The target is a Uma2 family endonuclease from Acidobacteriota.

Target sequence: MNTATKTVTANELFRMPDDGFRYELVDGELIQMTPSGGEHGAVVINLSSPLHQHVKVNKLGVVCGAETGYKLRSNPDTVLAPDISFVSAERIPASGIPQTFWTQPPDLVLRFINTYRIRRRALSTANLVGARTILQDRWS

Starting binder: MSIFPLKDKKDASIGVEVWIMKNGELEPVNHELEEDNGTLSPELKLIFKYFKKIIEEMEEEEEEEEEEEEEE

Predicted complex (target, then binder):
Amino acid sequence: MNTATKTVTANELFRMPDDGFRYELVDGELIQMTPSGGEHGAVVINLSSPLHQHVKVNKLGVVCGAETGYKLRSNPDTVLAPDISFVSAERIPASGIPQTFWTQPPDLVLRFINTYRIRRRALSTANLVGARTILQDRWS
Amino acid sequence: MSIFPLKDKKDASIGVEVWIMKNGELEPVNHELEEDNGTLSPELKLIFKYFKKIIEEMEEEEEEEEEEEEEE
């Protein structure tokens, strides 16, 4: 039978032609992501830049920006692409920073989301280091 | 100046989900991070401290704007 239920692998995702959309892979299923809004992009970079500088100066590891893929599960594959991520120096492979998706999970993941999605996913934990009070107050 | 502060806590347009590595798995963070701080690597502790500093600076800018509006 044809491929109507075929799962997608991380390698297939990595080699996909650029069609202008961002994708994650969840248990073999491609999930198309919506482009970020202006506020989202600005917040991401305003946090990423000073964090990167801090991590670099203190040699703590590497900070990766948006669209960096992490293969977290295999057979079927799951690849997530956080907005900001950090891999500690002790977790970087001896071969260095990979040219492909990371196969090591990050030590920290940040994902910025629209607040109306938070309301629809109120049971999901929108708990934030440093911003925890702001989000929790909004849902009480 | 290029920071987009959370102007109204009840109506903030953006939120953030944080996940940290704990005991070999990525776990979502809630307020209990402060309770189990001993399991975080030194690198992760420094990052969280700096992240909190950035958020506090954004909140301070919002408070200053509110005080200026009230004085008018």

All structures and effects on binding described here come from computer predictions, not laboratory measurements.

## Round 1

What does V16I+W19Y do in the binder's first strand?

Result: Predicted affinity rises. I16 still touches target L110 and F112 but loses L128. Y19 keeps the backbone hydrogen bond and packing with target V109, and adds contact with L135 and a hydrogen bond to R132, plausibly through its hydroxyl. The binder also shifts, letting its E43 hydrogen-bond to target H54. Neither edit can be credited alone, and both enter the template, the best design so far.

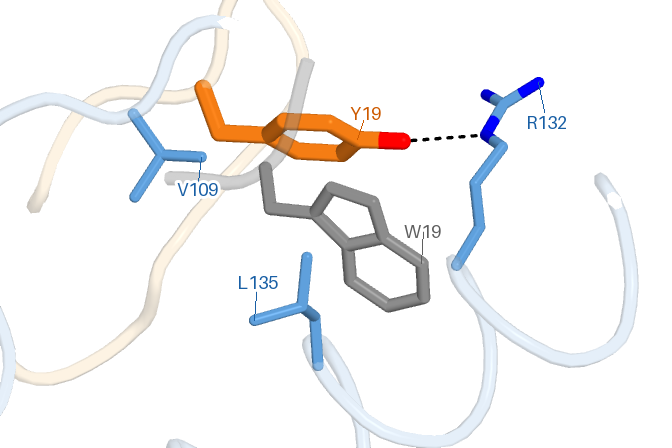
W19Y beside target V109, R132 and L135, with the old side chain gray, the new one orange and target residues blue. These views use one predicted model apiece and draw its polar contacts as dashes; only those that persist from model to model count as bonds in the text.

## Round 2

How does K7R+E43D, in a loop and the helix, compare?

Result: The variant is expected to be a much weaker binder, and the model cannot place it reliably. Binder K7 has no stable contact, whereas E43 hydrogen-bonds to target H54 and touches L60. Aspartate may not reach that bond, though the edits cannot be separated.

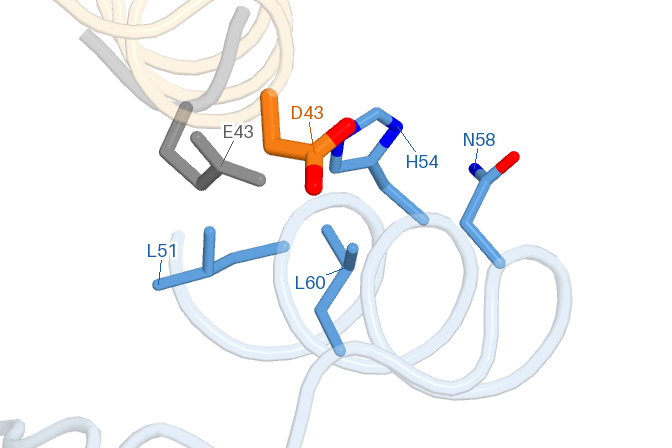
E43D overlaid on the template's pose, near target H54 and L60.

## Round 3

What happens with E17S in the first strand?

Result: Predicted affinity falls sharply, leaving no dependable pose. Binder E17 pairs its backbone with target R111 and lies against I113 and R132. Serine could keep the backbone bond, so its small side chain may simply cover too little of this surface.

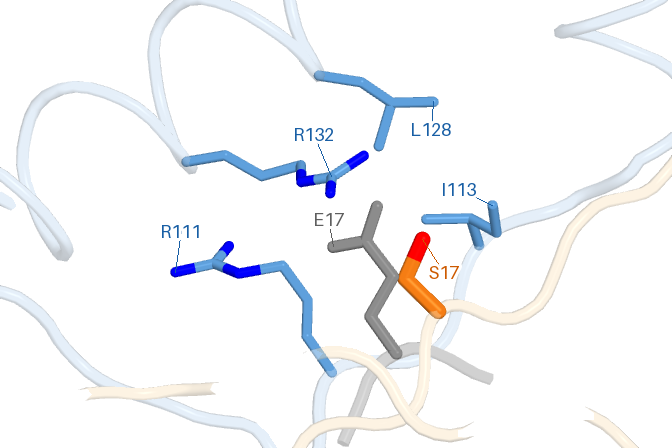
E17S overlaid on the template's pose, near target R111, I113 and R132.

## Round 4

What follows from I47W in the helix?

Result: This is a far poorer predicted binder, with an uncertain placement. In the template, binder I47 nestles against target L51, L108 and L110. Tryptophan is hydrophobic too, but its double ring is probably too bulky here.

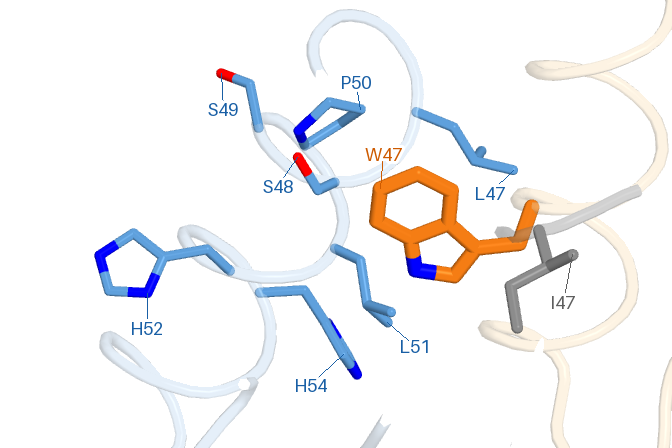
I47W overlaid on the template's pose, near target L47, P50, L51 and H54.

## Round 5

How does E25M+I47F, in the second strand and the helix, fare?

Result: It is inferior by the score, and no reliable pose emerges. Binder E25 touches target S140, while I47 sits among the three target leucines. A second aromatic residue at 47 again suggests crowding, although E25M may contribute.

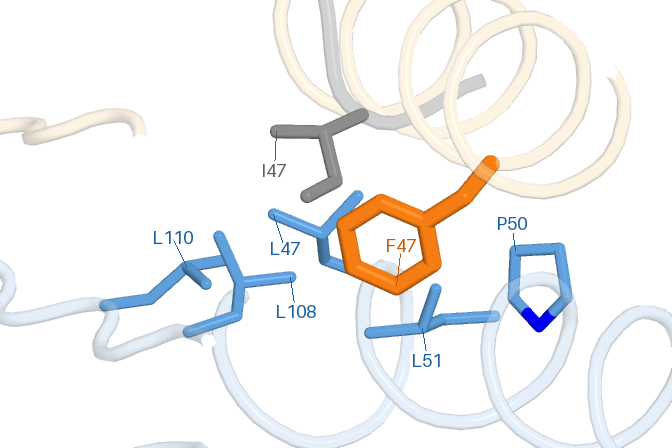
I47F overlaid on the template's pose, near target L51, L108 and L110.

## Round 6

What does D11N+I14P do around the start of the first strand?

Result: Predicted affinity drops steeply, and the binder's position becomes unclear. Binder D11 forms a salt bridge with target R119, and I14 rests against E39, V43 and F112. Asparagine removes the charge, while proline lacks a backbone NH and tends to distort strands. Either could be responsible.

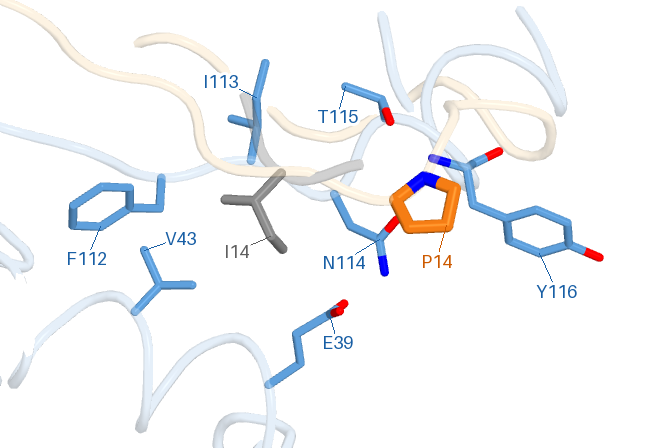
I14P overlaid on the template's pose, near target E39, V43 and F112.

## Round 7

What is the effect of L46E in the helix?

Result: A much weaker binder is expected, with no trustworthy pose. Binder L46 covers target P50, L51 and H54. Glutamate brings a charge to this largely nonpolar patch, where shedding its water is probably costly.

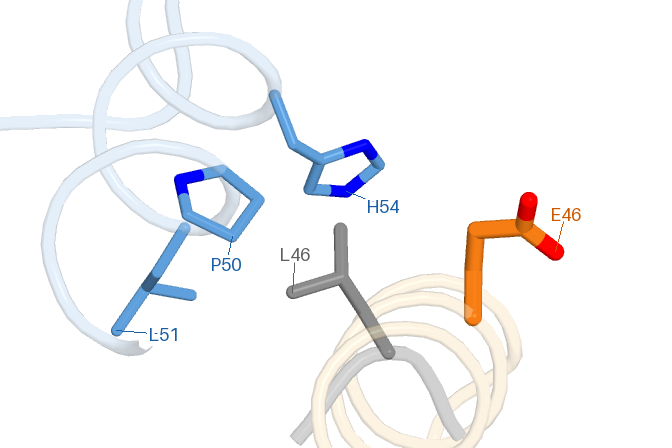
L46E overlaid on the template's pose, near target P50, L51 and H54.

## Round 8

Where does D8N+M21N, in a loop and the first strand, lead?

Result: The pair is far inferior by the score, and its docking is unresolved. Binder D8 has no lasting contact, but M21 lies against target P105 and D107 and pairs with the D107 backbone. Losing methionine's long nonpolar side chain is the likelier cause, though it is not tested alone.

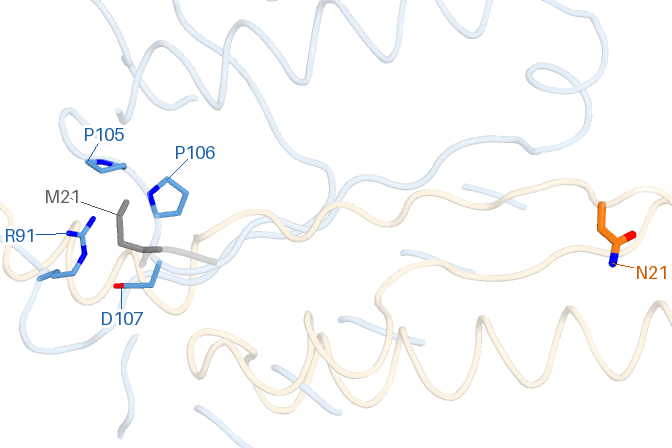
M21N overlaid on the template's pose, near target P105, P106 and D107.

## Round 9

What happens when Y19E+Y50E replaces two tyrosines?

Result: Predicted affinity falls. Binder E19 retains the backbone bond to target V109 but gives up packing on V109 and L135 and the hydrogen bond to R132. Binder position 50 trades target P50 for H54, and as the pose moves, binder E43 loses H54. New contacts elsewhere apparently do not make up for the missing rings.

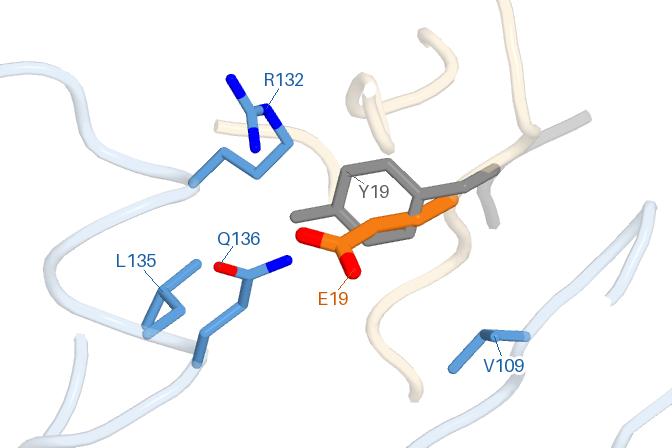
Y19E beside target V109, R132 and L135.

## Round 10

How does D11E+M58Y, in a loop and the helix, turn out?

Result: It is a much poorer predicted binder that the model cannot position with confidence. Binder D11 pairs with target R119, and M58 touches E39 and V43. Glutamate keeps the charge but alters its reach, and tyrosine is bulkier and stiffer than methionine, so either might spoil the fit.

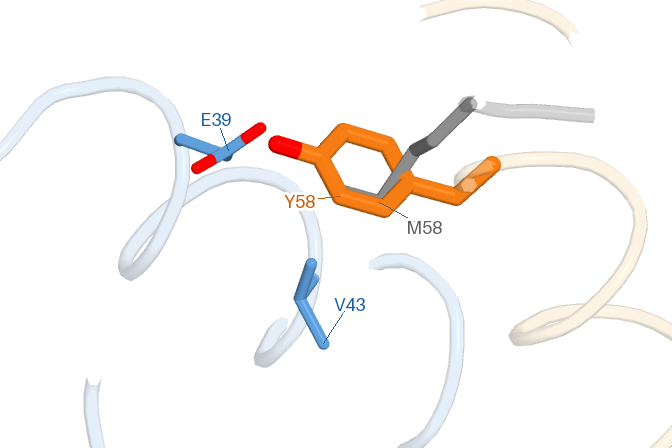
M58Y overlaid on the template's pose, near target E39 and V43.

## Round 11

What does E17N do in the first strand?

Result: Predicted affinity is essentially unchanged, and the template stays. Binder N17 keeps the backbone bond to target R111 but exchanges I113 and R132 for T133. In the shifted pose, binder Y19 reaches target W139 and binder D11 loses its salt bridge. A negative charge at 17 therefore seems dispensable, though the contacts do not fully explain why asparagine is tolerated and serine is not.

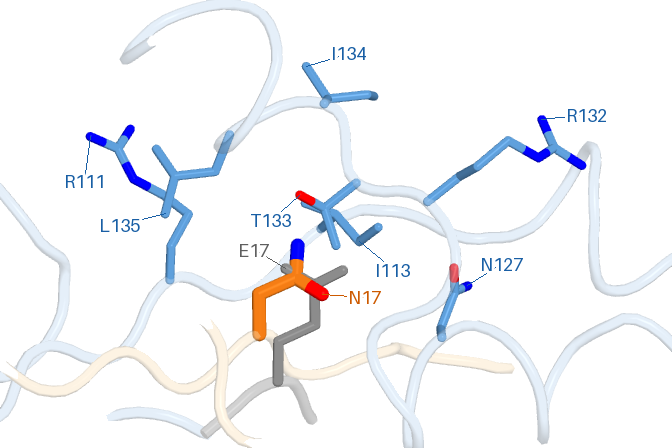
E17N beside target R111, I113, R132 and T133.

## Round 12

What comes of L26M+E43Y, in the second strand and the helix?

Result: The design is expected to bind far more weakly and has no credible pose. Binder L26 contacts target V109 and W139, and E43 hydrogen-bonds to H54. Methionine is a fairly mild swap, so a large ring at 43 is the more plausible cause, but this is unproven.

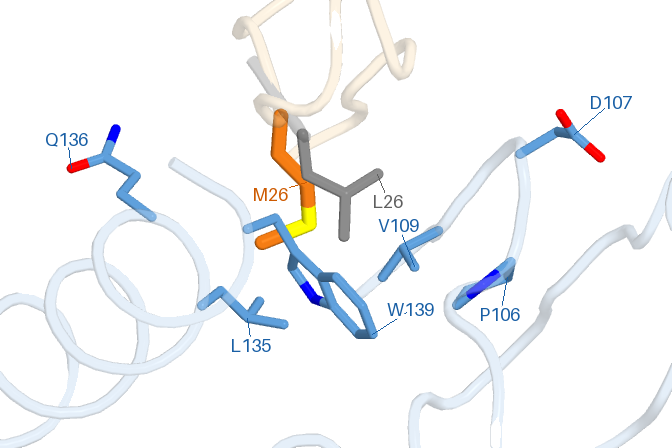
L26M overlaid on the template's pose, near target V109 and W139.

## Round 13

How does E17D+Y19W in the first strand compare?

Result: Predicted affinity declines. Binder D17 gains a salt bridge with target R132, and W19 spreads across V109, R132, L135 and Q136. However, the hydrogen bond from 19 to R132 disappears, and binder M58 leaves target V43. These losses may matter, but the contacts give no clear explanation: added contacts need not mean a better design.

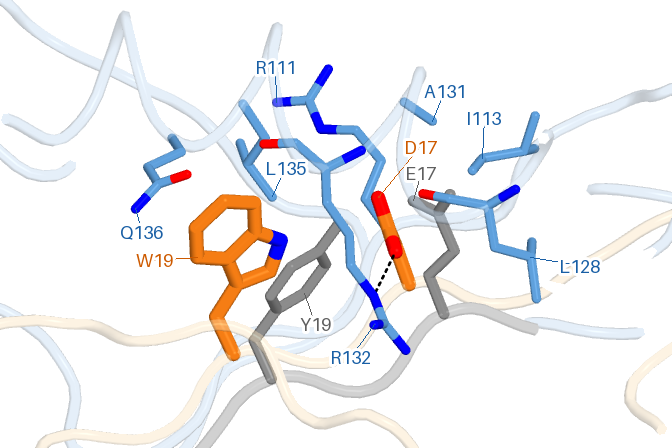
E17D+Y19W beside target I113, R132, L135 and Q136.

## Round 14

What happens with I47V in the helix?

Result: Predicted affinity rises sharply, and this becomes the template. The pose shifts, and binder position 47 moves from target L51, L108 and L110 to V55, L60 and F86. Binder L44 also reaches target F86, and binder V18 meets L110. Binder E43 loses target H54 and ends up near the like-charged E90. Given the aromatic variants, a smaller hydrophobic side chain probably lets the helix seat better.

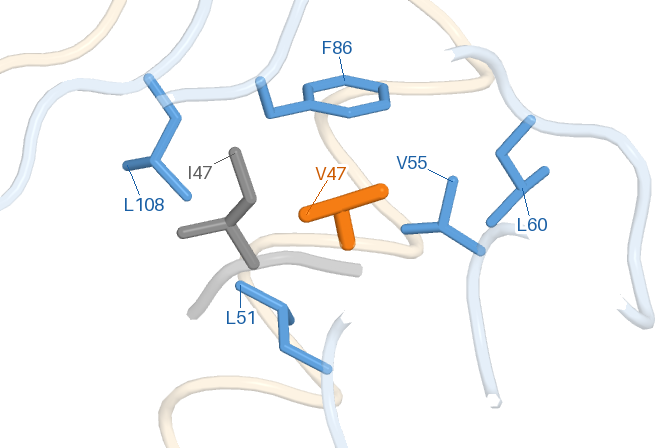
I47V with the old binder overlaid on the new pose, near target L51, V55, L60 and F86.

## Round 15

What does E43N+Y50R do in the helix?

Result: The pair is superior by the score and is carried into the template. Binder E43 sits near the negative charge of target E90, whereas neutral N43 hydrogen-bonds to E90, S88 and the backbone of L60. Binder R50 touches target H54 as the tyrosine does, and binder M1 gains target E39. Replacing repulsion with hydrogen bonds is the likely benefit, although R50 may contribute.

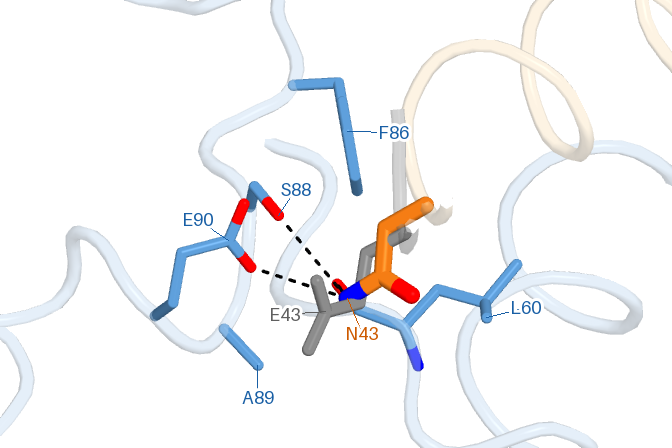
E43N beside target L60, S88 and E90.

## Round 16

What is the effect of E25K in the second strand?

Result: Predicted affinity holds about level, so the template is retained. Binder E25 has no persistent contact in this pose; K25 touches target S140, while binder M58 loses target N46. Tolerance of a charge reversal suggests that position 25 is peripheral.

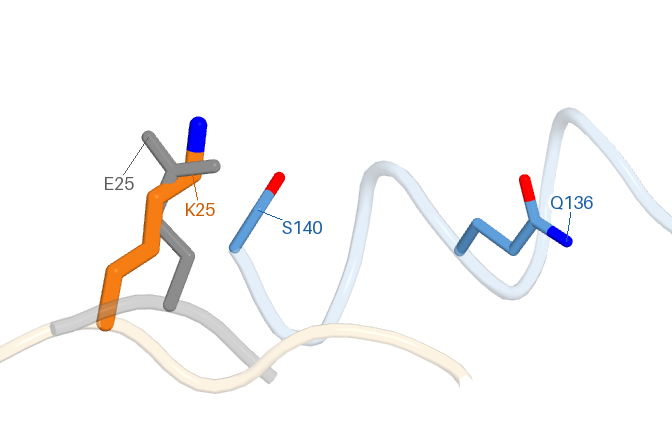
E25K beside target Q136 and S140.

## Round 17

How does D8L+L46D, in a loop and the helix, fare?

Result: A far weaker binder is predicted, without a reliable placement. Binder D8 makes no regular contact, while L46 now leans on target L60. As with L46E, an acid on a nonpolar surface is the probable cause, though D8L is not ruled out.

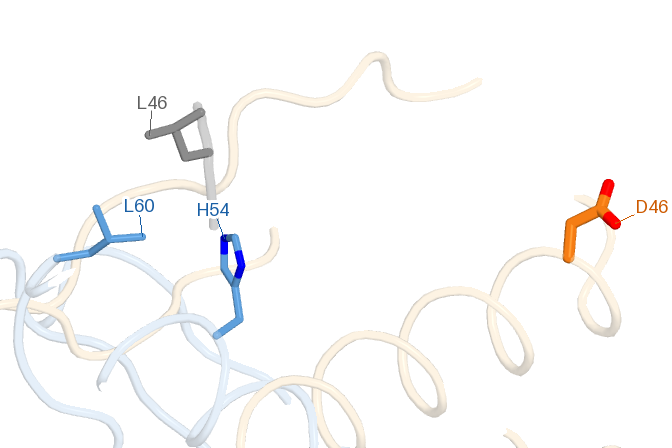
L46D overlaid on the template's pose, near target H54 and L60.

## What the predictions favor

The best design comes from round 15 and carries V16I+W19Y+E43N+I47V+Y50R. It is a far better predicted binder than the start, with a confidently modelled interface.

Final binder: MSIFPLKDKKDASIGIEVYIMKNGELEPVNHELEEDNGTLSPNLKLVFKRFKKIIEEMEEEEEEEEEEEEEE

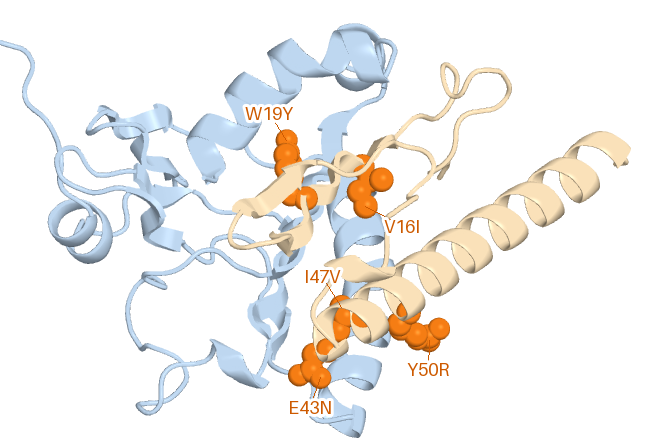
The final complex, with the target pale blue, the binder pale orange and side chains that differ from the start as orange spheres.

The predictions favor a binder strand that pairs along the target's edge, with binder positions 13, 15, 17, 19 and 21 bonding to the backbone of target T115, I113, R111, V109 and D107. Hydrophobic binder residues at 14, 16 and 18 cover target V43, F112 and L110. The best design also keeps binder Y19 against target V109 and L135, M21 and L26 near target P105, and D11 paired with target R119.

On the binder's helix, the clearest preference is a small hydrophobic valine at 47, facing target V55, L60 and F86. Leucine suits binder position 46, and a neutral hydrogen-bonding asparagine appears to suit 43, beside target S88 and E90. Binder F51, I54, I55 and M58 supply nonpolar cover for target L47.

The predictions argue against tryptophan at binder position 47, glutamate at 46 and serine at 17. Paired edits cast less certain doubt on phenylalanine at 47, aspartate at 46, proline at 14, glutamate at 19, asparagine at 21 and tyrosine at 43 or 58.